Designing a minibinder against an AraC-type arabinose-binding/dimerisation domain

The residue to get to know on this target is a loop histidine, whose ring can both pack and hydrogen-bond, next to a largely hydrophobic patch of strands. The target is an AraC-type arabinose-binding/dimerisation domain-containing protein from Acidobacteriota, and the binder has 67 residues. All structures and binding outcomes here are computed predictions, with nothing measured at the bench.

Target sequence: MQFNLAHEVEQLRTEEPWQTSGRNAKTIVKYPDFRIVLTVLKANMRIQEHRTVGRISVQIIVGHVRLHVGGETFDLPQDRLLALDAALPHDVEALEDSAFLLTIAFPATH

Starting binder: MSEEEELEELRYEAEMLVYEALYKGLNEKIYRESERLLRIIKRKDEELFRYAYEEFKKFGMLRPGFQ

Structure prediction before any mutation:
Amino acid sequence: MQFNLAHEVEQLRTEEPWQTSGRNAKTIVKYPDFRIVLTVLKANMRIQEHRTVGRISVQIIVGHVRLHVGGETFDLPQDRLLALDAALPHDVEALEDSAFLLTIAFPATH
Amino acid sequence: MSEEEELEELRYEAEMLVYEALYKGLNEKIYRESERLLRIIKRKDEELFRYAYEEFKKFGMLRPGFQ
Repeated sequence: MQFNLAHEVEQLRTEEPWQTSGRNAKTIVKYPDFRIVLTVLKANMRIQEHRTVGRISVQIIVGHVRLHVGGETFDLPQDRLLALDAALPHDVEALEDSAFLLTIAFPATH
Repeated sequence: MSEEEELEELRYEAEMLVYEALYKGLNEKIYRESERLLRIIKRKDEELFRYAYEEFKKFGMLRPGFQ
């Protein structure tokens, strides 16, 4: 599978959620244990604290995203990648119009 | 697909719907899919239902009067 991320980012910024809510996302890779999600946020958008059951990485394609994780602040400009262990609560703030890849690895069934 | 694998996929589907609500915004599609998914989960596993219900409620994904 191969994707043109610049094209996908441009497409997401033409859709209604970008226009009405200042954000948009799509799952570009989906397996039972693995996801890649492309997300775009307008400058000043804030996403309230949440967590995932899986391990994640956040890779910044363009812009600048700030994450607050357990009292720590991570400033992620373009090309920065942050990996978080599963279930760590975090909130997200876009300091500029931004796009990032979220990769999710779900835990194996026990 | 085993029952464990099915429940695991339902859990991941619920989490991805939360992500969609947070990163695309709330809309009629989200409300309908949240209610549909909760009904499916309720028939399968009580513990997973309680988890998904509380998450969907926390993020405003359930319409007033959902039963």

That histidine is target H50, and binder L22, Y23 and F59 gather around it. Binder M16 and Y19 lie on the strands, while E4, E8 and Y12 meet the target's C-terminal loop. Binder positions 4 to 24 belong to helix 1, and 49, 58 and 59 to helix 3. Each step modifies the best design so far, and substitutions carry forward only when they improve on it.

Step 1 is E15A/F59S. Binder E15 rests on target V53, and F59 on target Q48 and H50. All told, the variant is predicted to bind more weakly. A15 only grazes target T52 and V53, and S59 makes no lasting contact. Both smaller side chains probably give up useful packing, though their effects can't be separated.

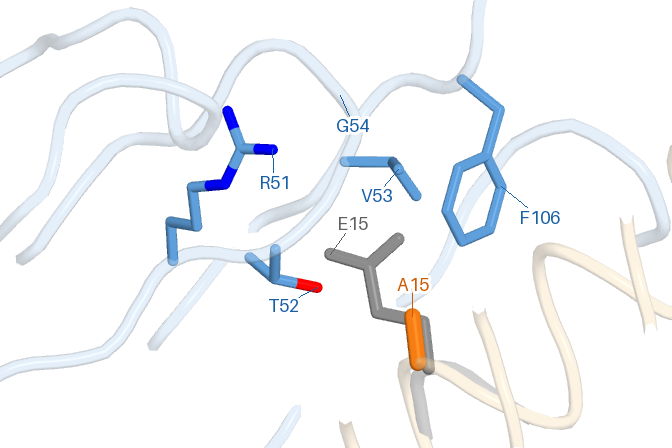
E15A near target T52, V53 and F106, with the old side chain gray, the new one orange and target residues blue. Here and below, any dashes link polar atoms that lie close in one sampled model; the text follows the consensus of the predictions, so the two can differ.

Step 2 is E4H/K24L. Binder E4 touches target T109, while K24 lies against target P17, N24 and A25. As a variant of the best design so far, this is a weaker predicted binder. H4 loses contact, although binder E5 takes over at T109. L24 keeps only A25, and binder Y23 loses its backbone hydrogen bond to target N24. Leucine may be a poor match for this polar stretch of strand.

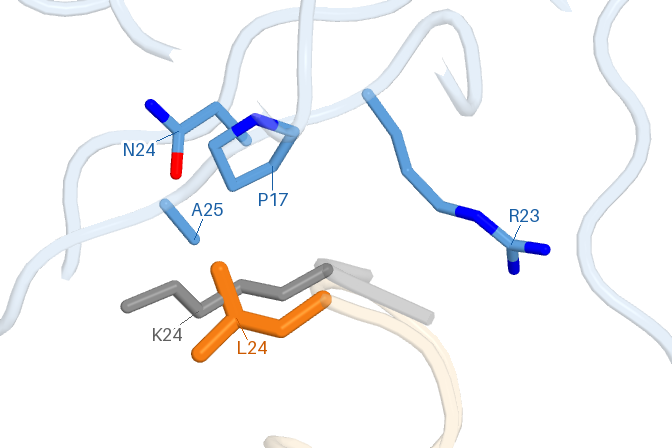
K24L beside target P17, R23, N24 and A25.

Step 3 is Y12I/M16A/K24R. Binder Y12 contacts target V53, F106 and P107, hydrogen-bonding to the P107 backbone; M16 covers target I104, and K24 meets target P17, N24 and A25. With this trio included, the binder is expected to underperform the best design so far. R24 bonds to the A25 backbone, but I12 retains only F106, and A16 leaves I104 and merely brushes target R35. Lost hydrophobic coverage is a plausible cause, with no single substitution isolated.

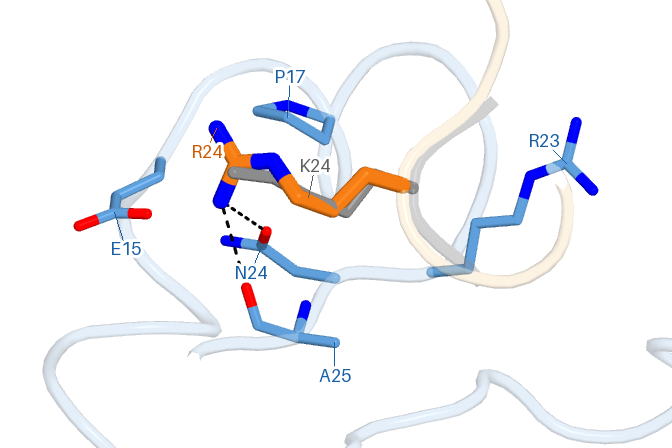
K24R among target E15, P17, N24 and A25.

Step 4 is E8V/M16Q/L22I. Binder E8 touches target T109 and M16 target I104. L22 nestles against target I47, Q48 and H50, its backbone bonded to target R23. So here's the deal: predicted binding is far worse. No reliable bound arrangement emerges, so contacts can't explain it. My guess is that a polar residue over I104 and two beta-branched residues in a helix are both unfavorable.

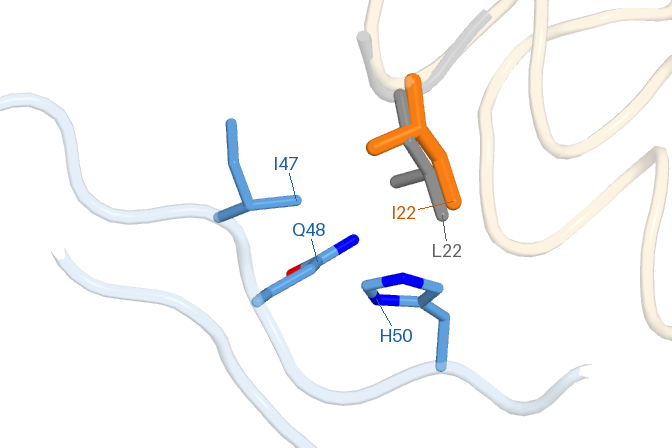
L22I with target I47, Q48 and H50.

Step 5 is K24R/K58D. Binder K24 sits against target P17, N24 and A25, and K58 skims target Q48 and E49. The change seems to hurt predicted binding. R24 leaves P17 but hydrogen-bonds to N24 and the A25 backbone, so the contacts offer no clear explanation. Putting an aspartate near target E49 could introduce charge repulsion.

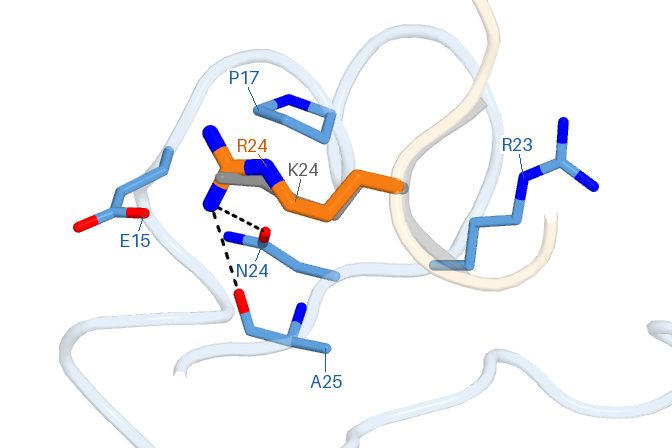
K24R next to target P17, R23, N24 and A25.

Step 6 is E8R/E20M. Binder E8 leans on target T109, while E20 has no consistent partner. When you put this pair into the binder, predicted affinity rises, and both substitutions carry forward. R8 still touches T109, and M20 now lies on target A25 and K26. Methionine's flexible, nonpolar chain probably adds packing along the strand, though removing two negative charges may also matter.

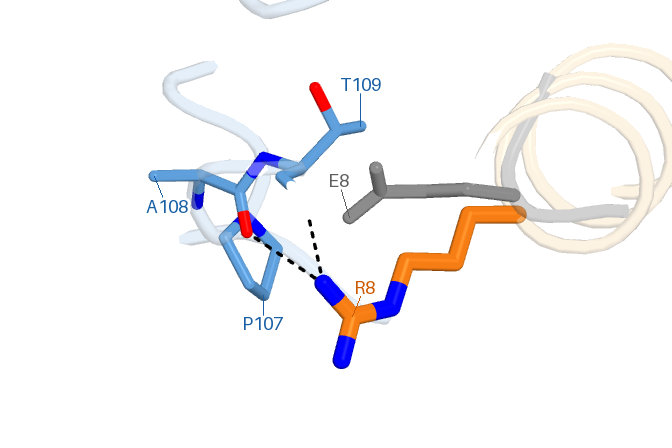
E8R alongside target P107, A108 and T109.

Step 7 is E5W/E13Q/M20L. In the updated binder, E5 grazes target T109, E13 forms salt bridges with target K30 and R35, and M20 covers target A25 and K26. All told, the variant binds far more weakly in the prediction, which finds no dependable placement for it. Neutral glutamine can't keep those salt bridges, but either of the other substitutions could share the blame.

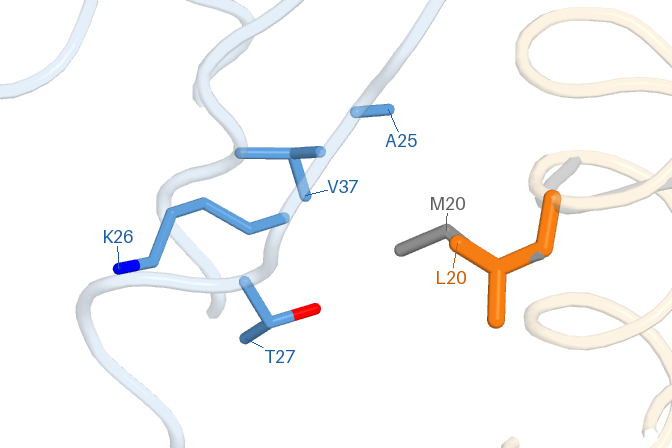
M20L near target A25, K26, T27 and V37, with the variant laid onto the earlier design's pose.

Step 8 is Y12E/K24L. Binder Y12 spans target V53, F106 and P107, and K24 now touches target P17 and N24. Against the best design so far, this is a much weaker predicted binder. E12 hardly reaches V53 and P107, while L24 rests on target A25. Binder E13 loses its salt bridges, and M20 its contact with A25. A carboxylate likely suits the hydrophobic surface around F106 poorly.

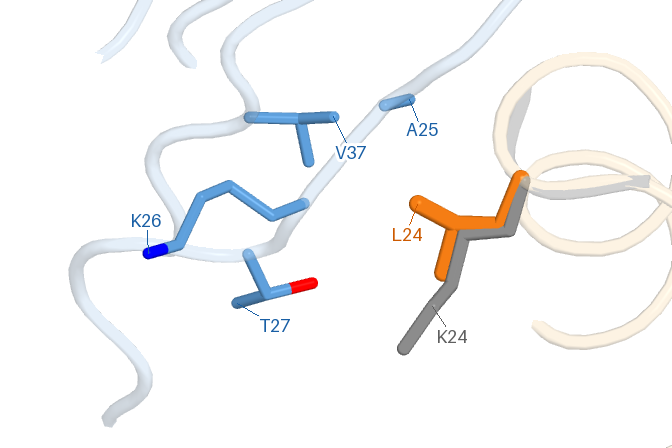
K24L near target A25, K26, T27 and V37, with the old binder laid onto the new pose.

Step 9 is M20Q/F59I. Binder M20 lies over target A25 and K26, and F59 over target Q48 and H50. As long as this pair is included, the binder should fall far short of the best design so far in predicted affinity. Q20 has no stable contact, and I59 just brushes Q48. Losing packing in two places probably accounts for the drop.

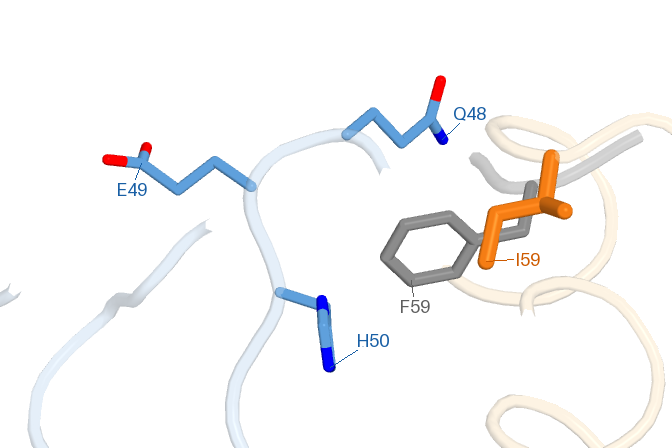
F59I facing target Q48, E49 and H50.

Step 10 is Y19M/Y23F. Binder Y19 contacts target V37 and L102 and hydrogen-bonds to target T39. Y23 sits among target T39, I47, H50 and F100, with a hydrogen bond to H50. Here's the deal with this variant: modelled binding is much worse. M19 touches target L102 and I104, and F23 stays in much the same place, but both side-chain hydrogen bonds are gone. I suspect the bond to H50 matters, although this pair can't prove it.

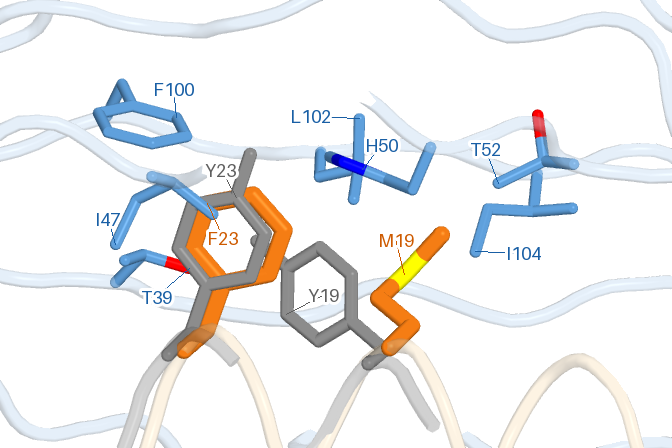
Y23F and Y19M among target T39, I47, H50, F100 and L102.

Step 11 is E9D/L22I. Binder E9 is in glancing contact with target P32, while L22 fits against target I47, Q48 and H50. The change seems to hurt computed binding. D9 loses touch, and I22 keeps its backbone bond to target R23 but packs only against H50, which binder F59 no longer covers. Branching closer to the backbone apparently spoils the fit here.

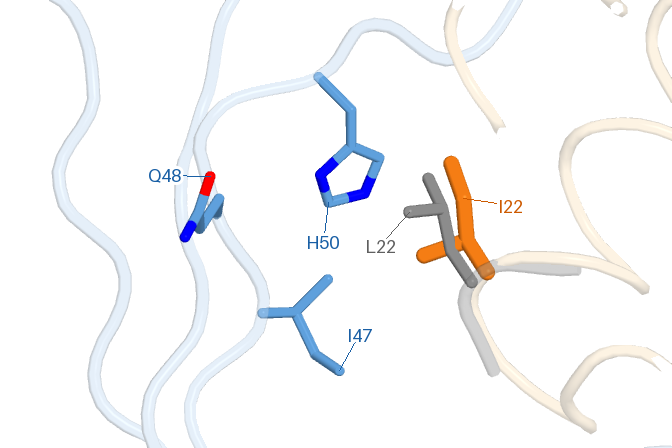
L22I beside target I47, Q48 and H50.

Step 12 is L22Y/F59Y. Both original binder residues press on target Q48 and H50, and L22 also reaches target I47. When you put these tyrosines in, predicted affinity falls sharply. The modelled complex is too uncertain to read, but two larger, more polar side chains might crowd the histidine loop.

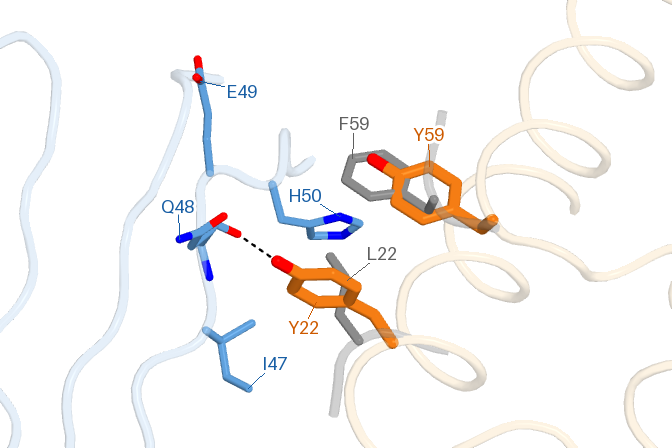
L22Y and F59Y around target I47, Q48, E49 and H50.

Step 13 is E5A/E9H/E13M. Binder E5 and E9 lightly touch target T109 and P32 respectively, and E13 pairs with target K30 and R35. All told, the variant is predicted to bind far more weakly. There is no trustworthy pose to inspect. As in step 7, both E5 and E13 are replaced, and the salt bridges make E13 the likelier loss to matter.

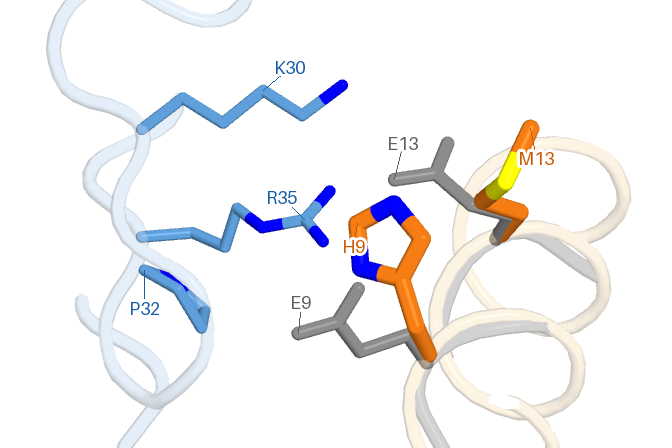
E13M and E9H near target K30, P32 and R35, with the variant laid onto the earlier design's pose.

Step 14 is Y12I/K24R. Binder Y12 covers target V53, F106 and P107 and bonds to the P107 backbone, while K24 contacts target P17 and N24. As a variant of the best design so far, this is a stronger predicted binder, and both substitutions stay. I12 rests on F106, and R24 hydrogen-bonds to the target A25 backbone and, through its own backbone, to target S21. Binder R8 gains bonds to the backbones of target P32 and P107, and Y23 reaches target L41.

The same pair is part of the losing step 3, but here M16 is intact and R8 and M20 are present. Perhaps the smaller isoleucine lets R8 take over the tyrosine's hydrogen-bonding job.

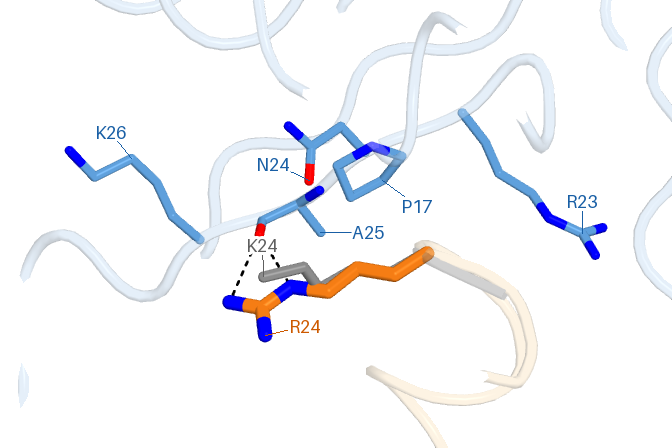
K24R with target P17, N24, A25 and K26.

Step 15 is E4N/R8L. Binder E4 touches target T109, and R8 lies along target A108 and T109 while bonding to the target backbone at P32 and P107. With this pair included, the binder is expected to underperform the best design so far. N4 scarcely reaches T109, and L8 contacts P107 and T109. Leucine's side chain can't donate hydrogen bonds, which likely contributes.

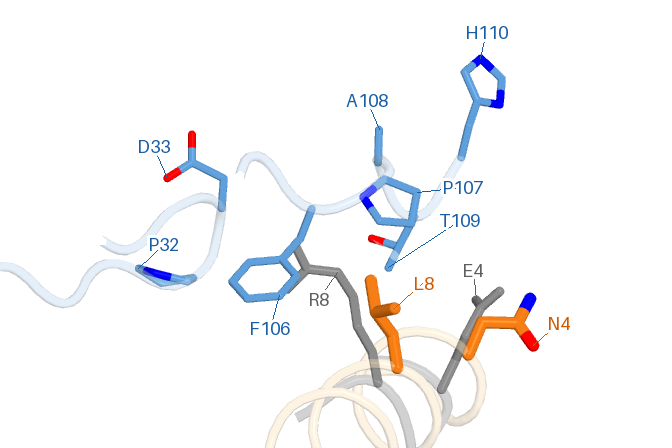
R8L and E4N beside target P32, P107, A108 and T109.

Step 16 is E4D/E5L/E15K. Binder E4 rests on target T109, E5 skims it, and E15 meets target V53. So here's the deal: the variant is predicted to bind far worse. K15 still meets V53, but D4 and L5 have no steady partners, and binder R8 loses its hold on target P32 and T109. The start of the helix seems to loosen, and the shift toward positive charge may add to the cost.

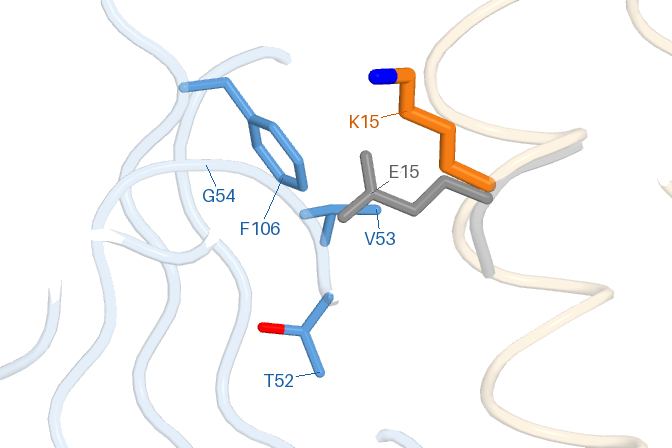
E15K near target T52, V53, G54 and F106.

Step 17 is E5Y/R24F. Binder E5 grazes target T109, while R24 lies against target N24 and bonds with target S21 and A25. The change seems to hurt predicted binding badly. No convincing complex forms, leaving the cause uncertain, though phenylalanine lacks the side-chain donors that arginine offers this strand.

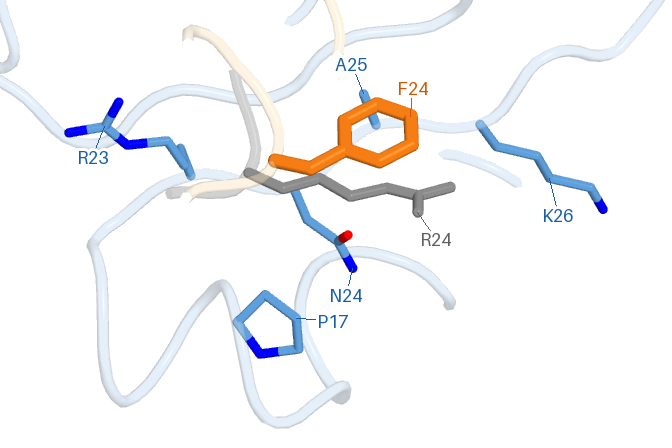
R24F beside target P17, R23, N24 and A25.

Step 18 is E15S/Y19I/F49Y. Binder E15 touches target V53, Y19 covers target V37 and L102 and bonds to target T39, and F49 has no regular target contact. When you put these into the binder, predicted affinity rises, and all three are kept. S15 hydrogen-bonds to the V53 backbone, I19 fits against target T52 and L102, and Y49 stays off the interface. Binder R11 gains target V53 and Y23 gains target L102.

Smaller side chains may let the helix settle closer, though no substitution is isolated. There are costs too: binder E13 lets go of target K30, M20 of target K26, and the Y23 backbone of target N24.

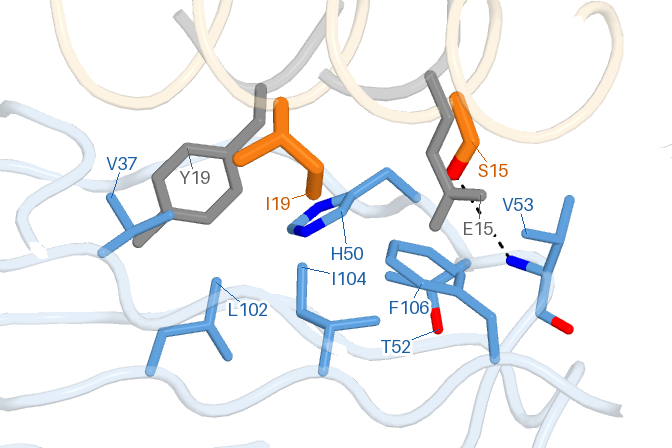
Y19I and E15S among target V37, T52, V53 and L102.

The best design overall carries E8R/Y12I/E15S/Y19I/E20M/K24R/F49Y. It is predicted to bind far better than the start, with a confidently modelled interface.

Final binder: MSEEEELRELRIEASMLVIMALYRGLNEKIYRESERLLRIIKRKDEELYRYAYEEFKKFGMLRPGFQ

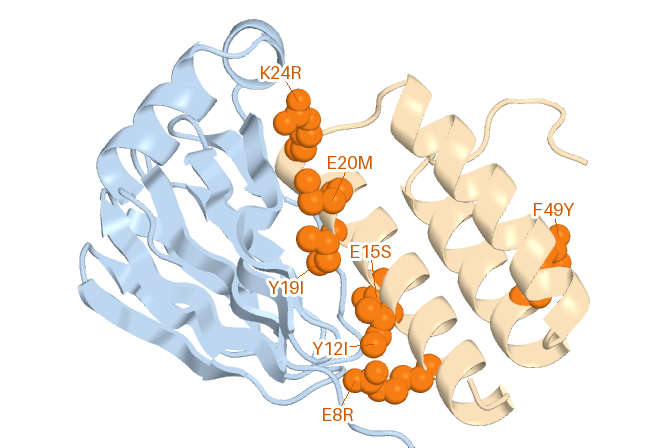
The whole final complex, with the target pale blue, the binder pale orange and side chains that differ from the start as orange spheres.

So what does this target want? Around its H50, the predictions favor binder L22 and F59 for packing and Y23 for both packing and a hydrogen bond. Along the helix they favor nonpolar side chains: I12 on target F106, M16 on target I104, I19 on target L102 and M20 on target A25. Hydrogen-bond donors suit the target's exposed backbone, with binder R8 at target P32 and P107, S15 at target V53, and R24 at target A25. R24 also ends up in a salt bridge with target E15.

The predictions argue against replacing binder L22, shrinking F59, making positions 12, 16 or 20 polar, putting hydrophobic residues at 8 or 24, or removing the glutamates at 4, 5 and 13. Since every step combines substitutions, each of these preferences is an inference and may depend on the neighboring residues.